Engineer: The target is the putative ecdysteroid-regulated 16 kDa protein from Phlebotominae.

Target sequence: MKNLLLPLFTATLIVAVRSDYANIFRDCGSKAGSFSKVEVTNCDPNHPPCILKRNTNATICIEFTPNVECGEITAVVHGDLMGVSVPFPISNPNACTSAGVDCPVKPGTTYRYTATLPVLKSYPKVKVDVKWELKDSHNNDIVCVIIPAKVD

Starting minibinder sequence: MLTKEQIKKHKEFLKKRGLDDPRIIEVLEKIPEEEDEIVRMIIAMAQTPELALESLKELLKEVQ

The predicted pose of the binder on its target:
């Protein structure tokens, strides 16, 4: 209720009309950092959604820049299924080990995170928004990215 | 509501996943038929009966 004008964001509807509008990877609350590049197996950003082929492993790569120094980064992945958030299992939740990130990370330095998302044979063919979070030791999001996907 | 056949399939899948829990079956009986595929995905991704139950209750709340 305080500062109603500030929270509206309406006047600025500054939705960029640049080629970046074709980027399907949405920021969902990257507060302790930002991301600049996301790559996903079988994903053409100009032809959403990303296709997660069953009985395969999808690779995700995130270039990110923290704004905090942090020695511990935890990857947390959820699938959003029609508004229901379900944990999406990954093999390595420790982003500081075997994920290409040298911890402690320094503010302002860009790092390249790489991880594997197993897509099991038993998964049904559904649309799922994959929320990928890289959390600092205080459970704040260095990265929060939404990946529109379809299991095939 | 999910059909008897749909519920039977989910019960078999829950058992195969090691998630067999009568509380889950009770929730499944309240879920609309059109949510059948999302129910399967929740069961497929859940690691524990408690997580499956929690997620299915959230689904039921969203579709009521």
């Amino acid at each position: 209720m305080k500062n109603l004008l500030l929270p509206l964001f309406t006047a600025t509807l500054i939705v960029a009309v640049r080629s970046d509008y074709a980027n399907i990877f949405r920021d969902c609350g990257s507060k302790a950092g930002s991301f600049s590049k996301v790559e996903v197996t079988n994903c053409d950003p100009n032809h959403p959604p990303c296709i997660l082929k069953r009985n395969t492993n999808a690779t995700i790569c995130i270039e990110f820049t923290p704004n905090v120094e942090c020695g511990e980064i935890t990857a947390v992945v959820h699938g959003d299924l029609m508004g229901v958030s379900v944990p999406f299992p990954i093999s390595n939740p420790n982003a500081c080990t075997s994920a290409g990130v040298d911890c402690p990370v320094k503010p302002g330095t860009t790092y390249r995170y790489t991880a594997t998302l197993p897509v099991l044979k038993s998964y049904p063919k559904v649309k799922v928004d994959v929320k990928w979070e890289l959390k600092d030791s205080h459970n704040n999001d260095i990265v929060c990215v939404i990946i529109p996907a379809k299991v095939d | 509501m999910l059909t008897k056949e749909q519920i039977k399939k989910h019960k078999e899948f829950l058992k195969k996943r090691g998630l067999d829990d009568p509380r889950i079956i009770e929730v499944l009986e309240k879920i609309p038929e059109e949510e059948d595929e999302i129910v399967r995905m929740i069961i497929a991704m859940a690691q524990t009966p408690e997580l499956a139950l929690e997620s299915l209750k959230e689904l039921l709340k969203e579709v009521q």

Analyst: All structures and binding outcomes here are computed predictions, not measurements.

Engineer: Would you expect I38→W/M45→E, in the binder's third helix, to help it engage the target?

Analyst: The starting design has no reliable pose, so neither old residue has contacts to name. No, the pair is predicted to hinder engagement. The mutant is not placed reliably either, so contacts cannot explain why.

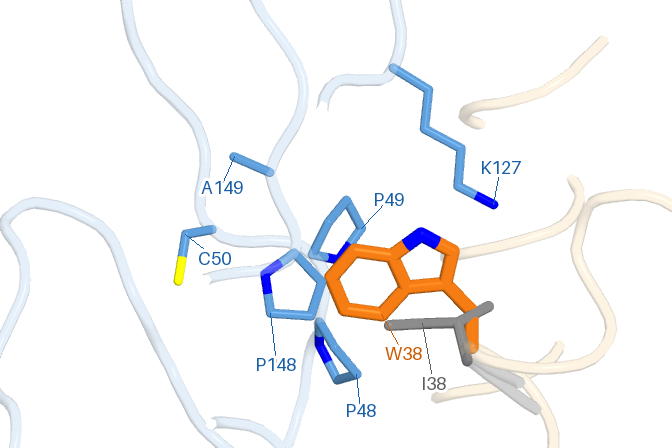
The I38→W site, with the old binder overlaid on the new pose, shows the old side chain in gray, the new in orange, and target P48, P49, K127 and P148 in blue. Throughout, dashed lines are the polar contacts of just the one model drawn; the text counts only contacts that most of the models share.

Engineer: Does E37→V/M45→Y, in the same helix, hurt predicted binding?

Analyst: The old glutamate and methionine have no known partners. Yes, it is expected to hurt. Removing a charge and adding an aromatic ring leaves the pose unresolved, and neither substitution can be blamed alone.

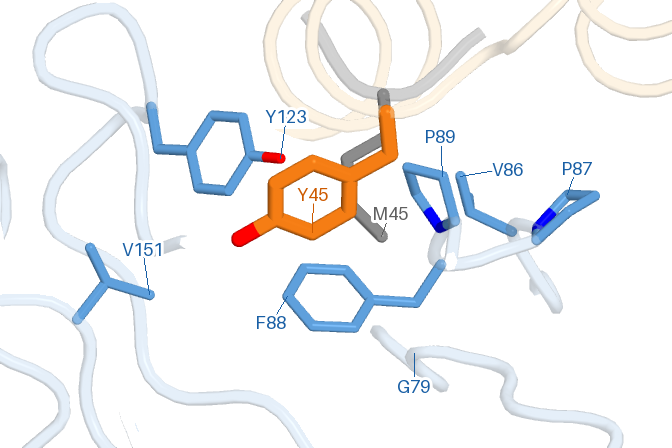
Binder M45→Y is shown with target V86, F88, P89 and Y123.

Engineer: Is M41→A predicted to bind better or worse than the incumbent, our best design so far?

Analyst: What this third-helix methionine touches is uncertain. Neither; the prediction is about the same. Trimming it to a methyl group does not settle the pose, and the starting design stays.

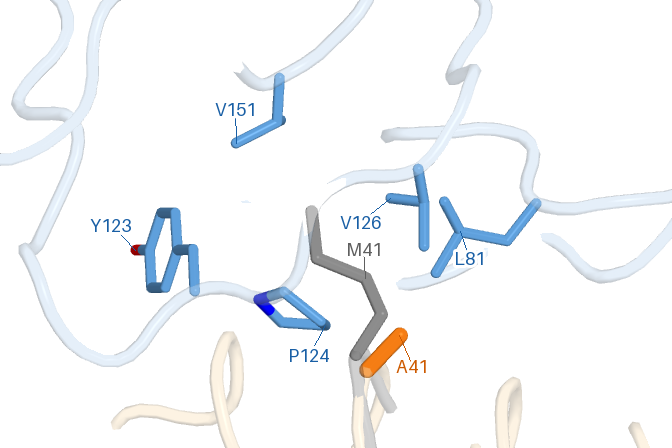
Binder M41→A is shown with target L81, Y123, P124 and V126.

Engineer: True or false: E37→I/I38→L is expected to make a weaker binder.

Analyst: Both old residues lie in the third helix, with undefined contacts. True, it is predicted to be weaker. The pair makes the helix more hydrophobic, but no dependable interface emerges to explain the loss.

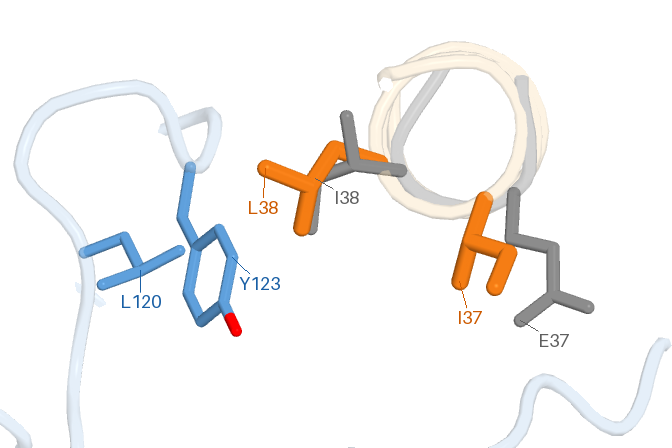
An overlay of binder E37→I/I38→L includes target L120 and Y123.

Engineer: Would you expect R40→Y/I42→E, further along that helix, to help?

Analyst: Neither the arginine nor the isoleucine has an assignable target contact. No, I expect it to hinder engagement. It removes a positive charge and adds a negative one, but with the pose still doubtful, I cannot say whether charge is the cause.

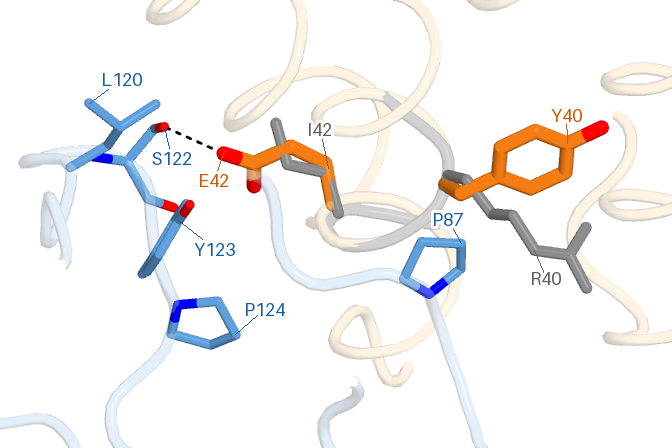
An overlay of binder R40→Y/I42→E includes target P87, S122, Y123 and P124.

Engineer: Does M41→V/M45→I hurt binding in the prediction?

Analyst: These methionines sit about a helical turn apart, their partners unknown. Yes, it hurts modelled binding. Two flexible side chains become shorter, branched ones, and the binder still has no clear placement.

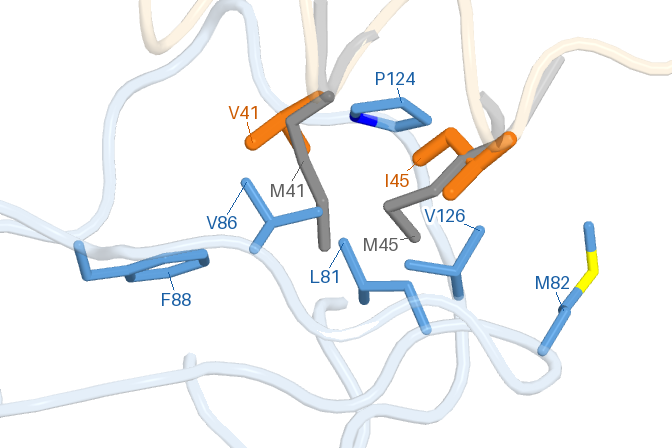
An overlay of binder M41→V/M45→I includes target L81, M82, F88 and P124.

Engineer: Would M45→V/E58→W be expected to bind better or worse than the incumbent?

Analyst: The binder's M45 is in the third helix and E58 in the fourth, both without defined contacts. Worse, according to the prediction. The pose remains uncertain, and this mutant alone cannot separate the two effects.

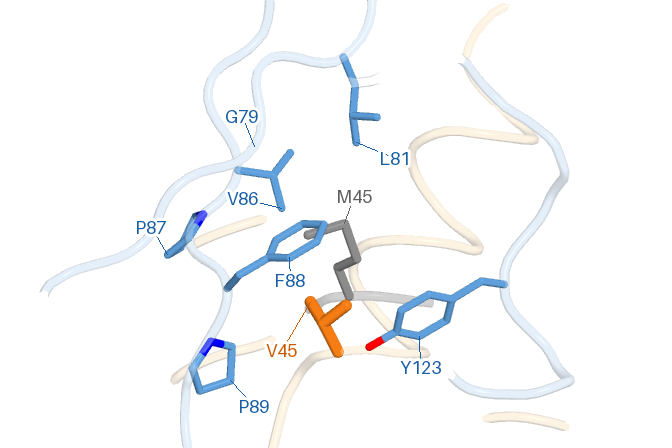
Binder M45→V is shown with target L81, V86, F88 and Y123.

Engineer: True or false: I38→W by itself is predicted to weaken the binder.

Analyst: The isoleucine's partners are again undetermined. True, computed binding is weaker. This time the loss belongs to the tryptophan. Its bulk may be hard to accommodate, though there is no trustworthy pose to confirm that.

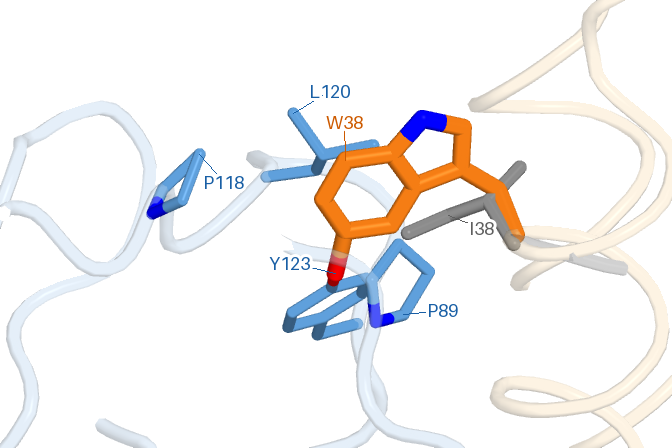
An overlay of binder I38→W includes target P89, P118, L120 and Y123.

Engineer: Would you expect I38→R/R40→Y to help engagement?

Analyst: I cannot assign contacts to either original third-helix residue. No, it is predicted to hinder engagement. In effect the arginine moves and a tyrosine is added, with no clear interface to account for the result.

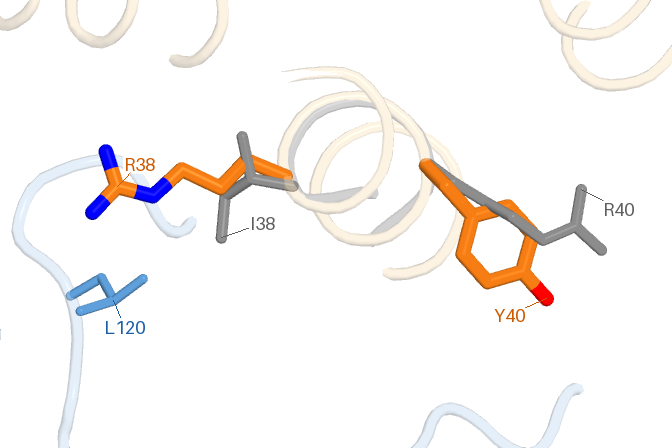
An overlay of binder I38→R/R40→Y includes target L120.

Engineer: Does M45→H/Q47→L hurt modelled binding?

Analyst: The binder's Q47 lies in the loop after the third helix and, like M45, has no established partner. Yes, predicted binding suffers. Where the new histidine and leucine meet the target is unresolved.

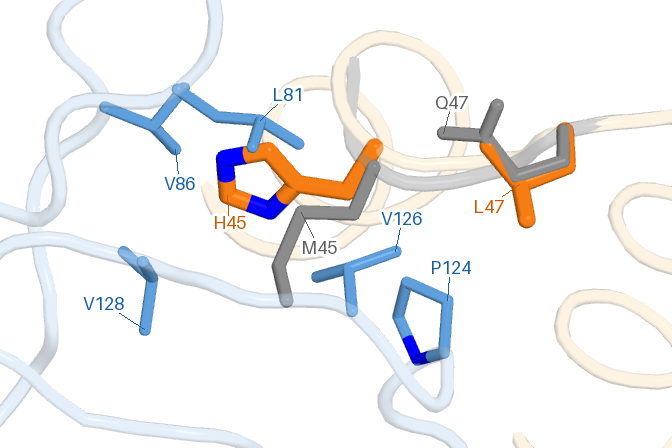
An overlay of binder M45→H/Q47→L includes target L81, V86, P124 and V126.

Engineer: Is M45→N/Q47→G predicted to bind better or worse than the incumbent?

Analyst: It replaces the same two residues, with the same unknown contacts. Worse, in the prediction. Asparagine is a poor helix former and glycine loosens loops, but without a firm pose those are only possible reasons. The starting design remains the incumbent.

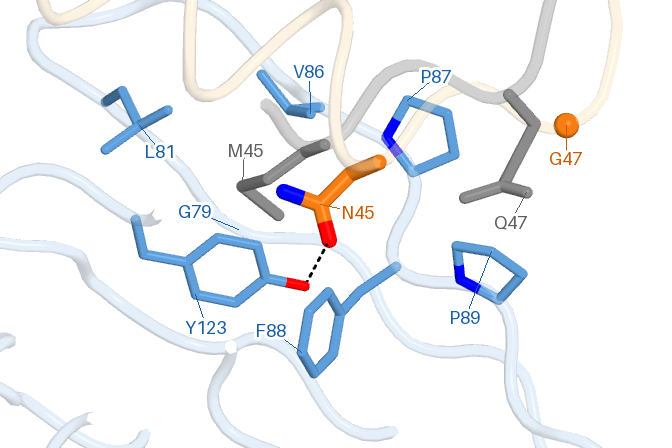
Binder M45→N/Q47→G is shown with target V86, F88, P89 and Y123.

Engineer: True or false: M45→V by itself is expected to weaken the binder.

Analyst: The third-helix methionine still has no defined contacts. False, the mutant is predicted to be a far stronger binder, and it is the new incumbent. The pose is now clear, with binder V45 resting against target F88 and Y123. A compact hydrophobic side chain probably lets the helix sit close to those rings. Since M45→V/E58→W does worse than the start, the tryptophan appears to cancel this benefit.

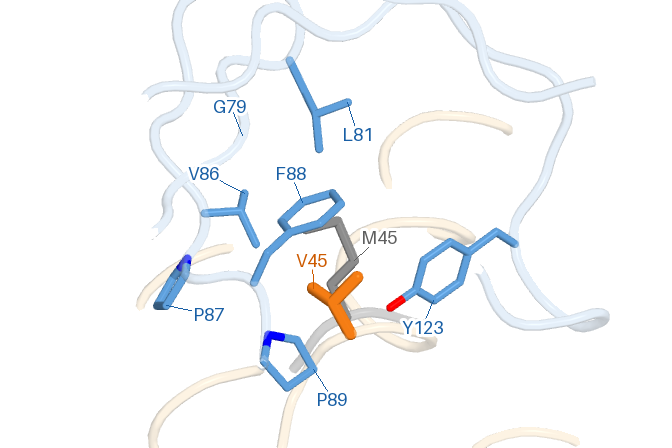
Binder M45→V is shown with target L81, V86, F88 and Y123.

Engineer: With V45 carried forward, would you expect R40→H to help?

Analyst: In the incumbent, R40 in the third helix lies against target P124. No, the substitution is predicted to hinder engagement severely. Binder H40 keeps that contact and adds a hydrogen bond to the backbone of target S122, so the contacts do not explain the drop. The incumbent stays.

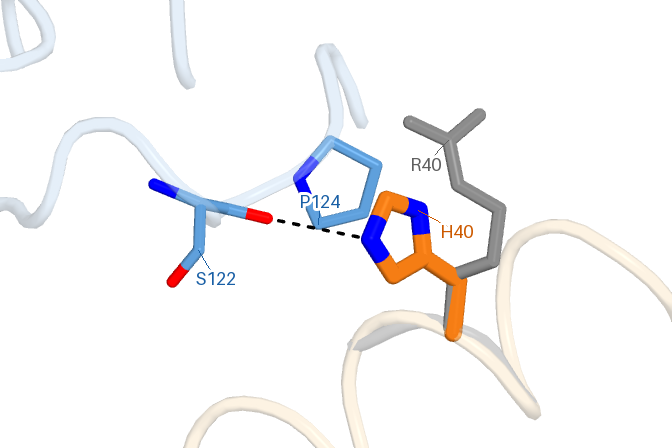
Binder R40→H is shown with target S122 and P124.

Engineer: Does R40→H/E62→K hurt computed binding?

Analyst: Binder R40 meets target P124, while E62, in the fourth helix, only grazes target G83 and V84. No, it helps predicted binding, and both substitutions join the incumbent. H40 makes the same contacts as in the previous mutant. K62 settles against target G83 and V84 and hydrogen-bonds to the G83 backbone.

Comparison with R40→H alone credits the recovery to lysine, whose long chain plausibly lies along the target while its amine reaches a backbone carbonyl. Whether histidine contributes in this pairing is unknown.

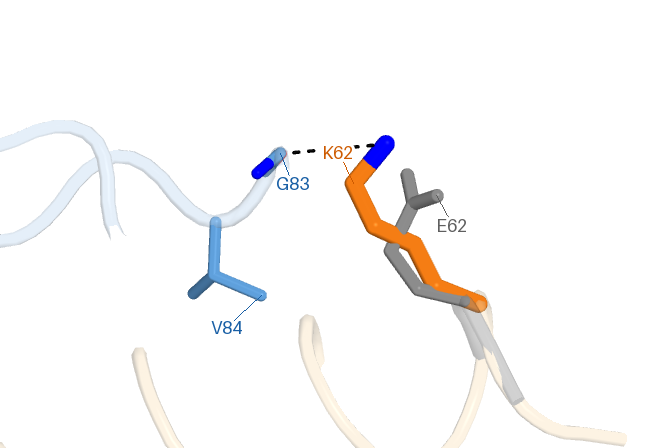
Binder E62→K is shown with target G83 and V84.

Engineer: Would E37→M/Q47→V be expected to bind better or worse than this incumbent?

Analyst: The binder's helical E37 touches target V126, and its loop residue Q47 touches target P89. Far worse, by prediction, so neither substitution is kept. M37 reaches target P124 as well as V126, and V47 still meets P89. Those contacts reveal neither the cause nor which substitution is responsible.

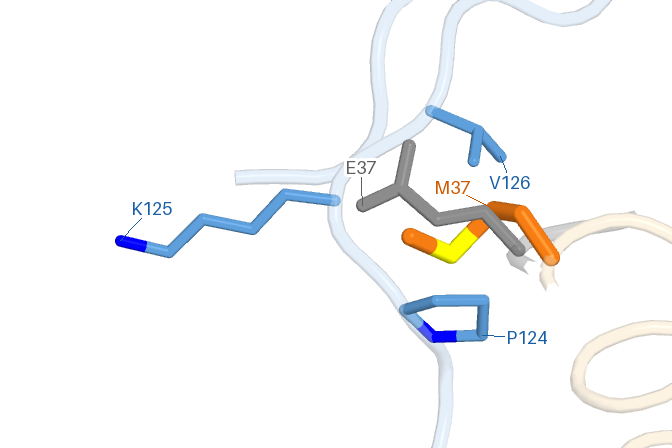
Binder E37→M is shown with target P124, K125 and V126.

Engineer: True or false: E37→V/E58→Q is expected to make a weaker binder.

Analyst: Binder E37 sits against target V126, and E58, in the fourth helix, against target V84. False, it is predicted to be stronger, and both are carried forward. V37 contacts target P124 and V126. Q58 keeps V84 and gains a hydrogen bond to the backbone of target S85, although binder K62 loses its own contact with V84.

Valine may suit that nonpolar patch, and glutamine can donate a hydrogen bond where charged glutamate cannot. Either substitution, or both, could account for the gain.

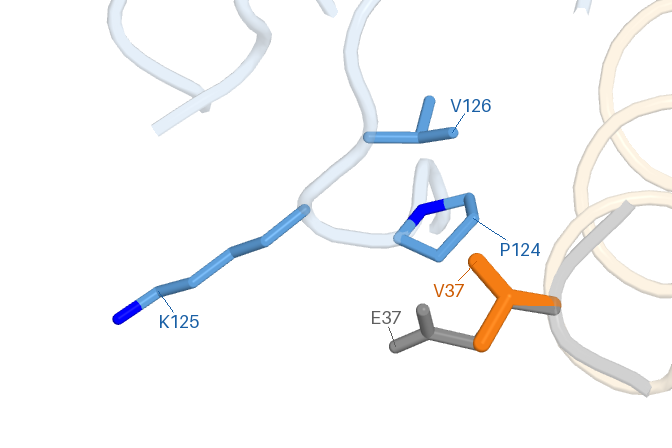
Binder E37→V is shown with target P124, K125 and V126.

Engineer: Would you expect I7→V to help engagement?

Analyst: I7, in the binder's first helix, makes no consistent contact with the target. No, predicted engagement seems unaffected. Valine makes no lasting contact either, which probably explains why, and the incumbent stays.

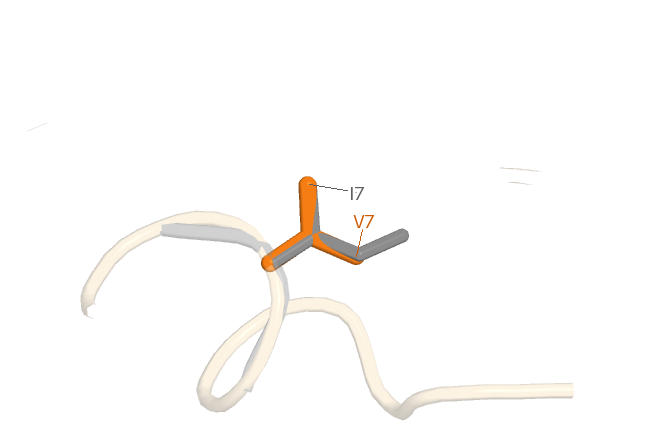
Binder I7→V is shown with no target residue near enough to draw.

Engineer: Which design is best overall?

Analyst: The one carrying E37→V/R40→H/M45→V/E58→Q/E62→K. It has a confidently modelled interface and is predicted to bind far better than the start.

Final sequence: MLTKEQIKKHKEFLKKRGLDDPRIIEVLEKIPEEEDVIVHMIIAVAQTPELALESLKQLLKKVQ

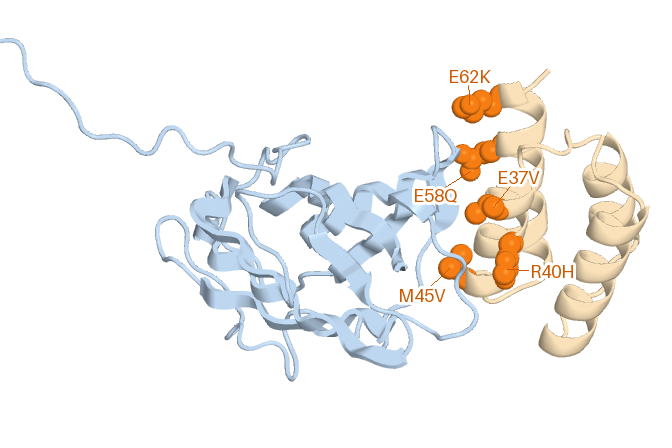
The final complex shows the target in pale blue and the binder in pale orange, with side chains that differ from the start as orange spheres.

Engineer: What does this target want from a binder?

Analyst: The predictions favor hydrophobic packing supported by hydrogen bonds to the target's backbone. On the binder's third helix, the clearest preference is compact valine at 45, against target F88 and Y123. Other nonpolar residues surround it: V37 on target P124 and V126, I38 on target L81 and M82, A44 on target Y123, and M41 among target L81, F88, Y123 and P124. Outside that helix, binder F13 meets target S122 and binder Q47 meets target P89.

On the fourth helix, S55 and L59 cover target V86 and V84 respectively, and the predictions favor long hydrogen-bond donors at 58 and 62. Q58 bonds to the backbone of target S85. In the final design, K62 bonds to the backbone of target M82 and lies against M82 and G83.

The predictions argue against tryptophan at binder position 38 or 58, against E37→M/Q47→V, and against H40 without K62, despite its bond to target S122. Glutamate, tyrosine, isoleucine, histidine and asparagine at 45 appear only in losing pairs, which is weaker evidence, since even valine loses there when paired with W58.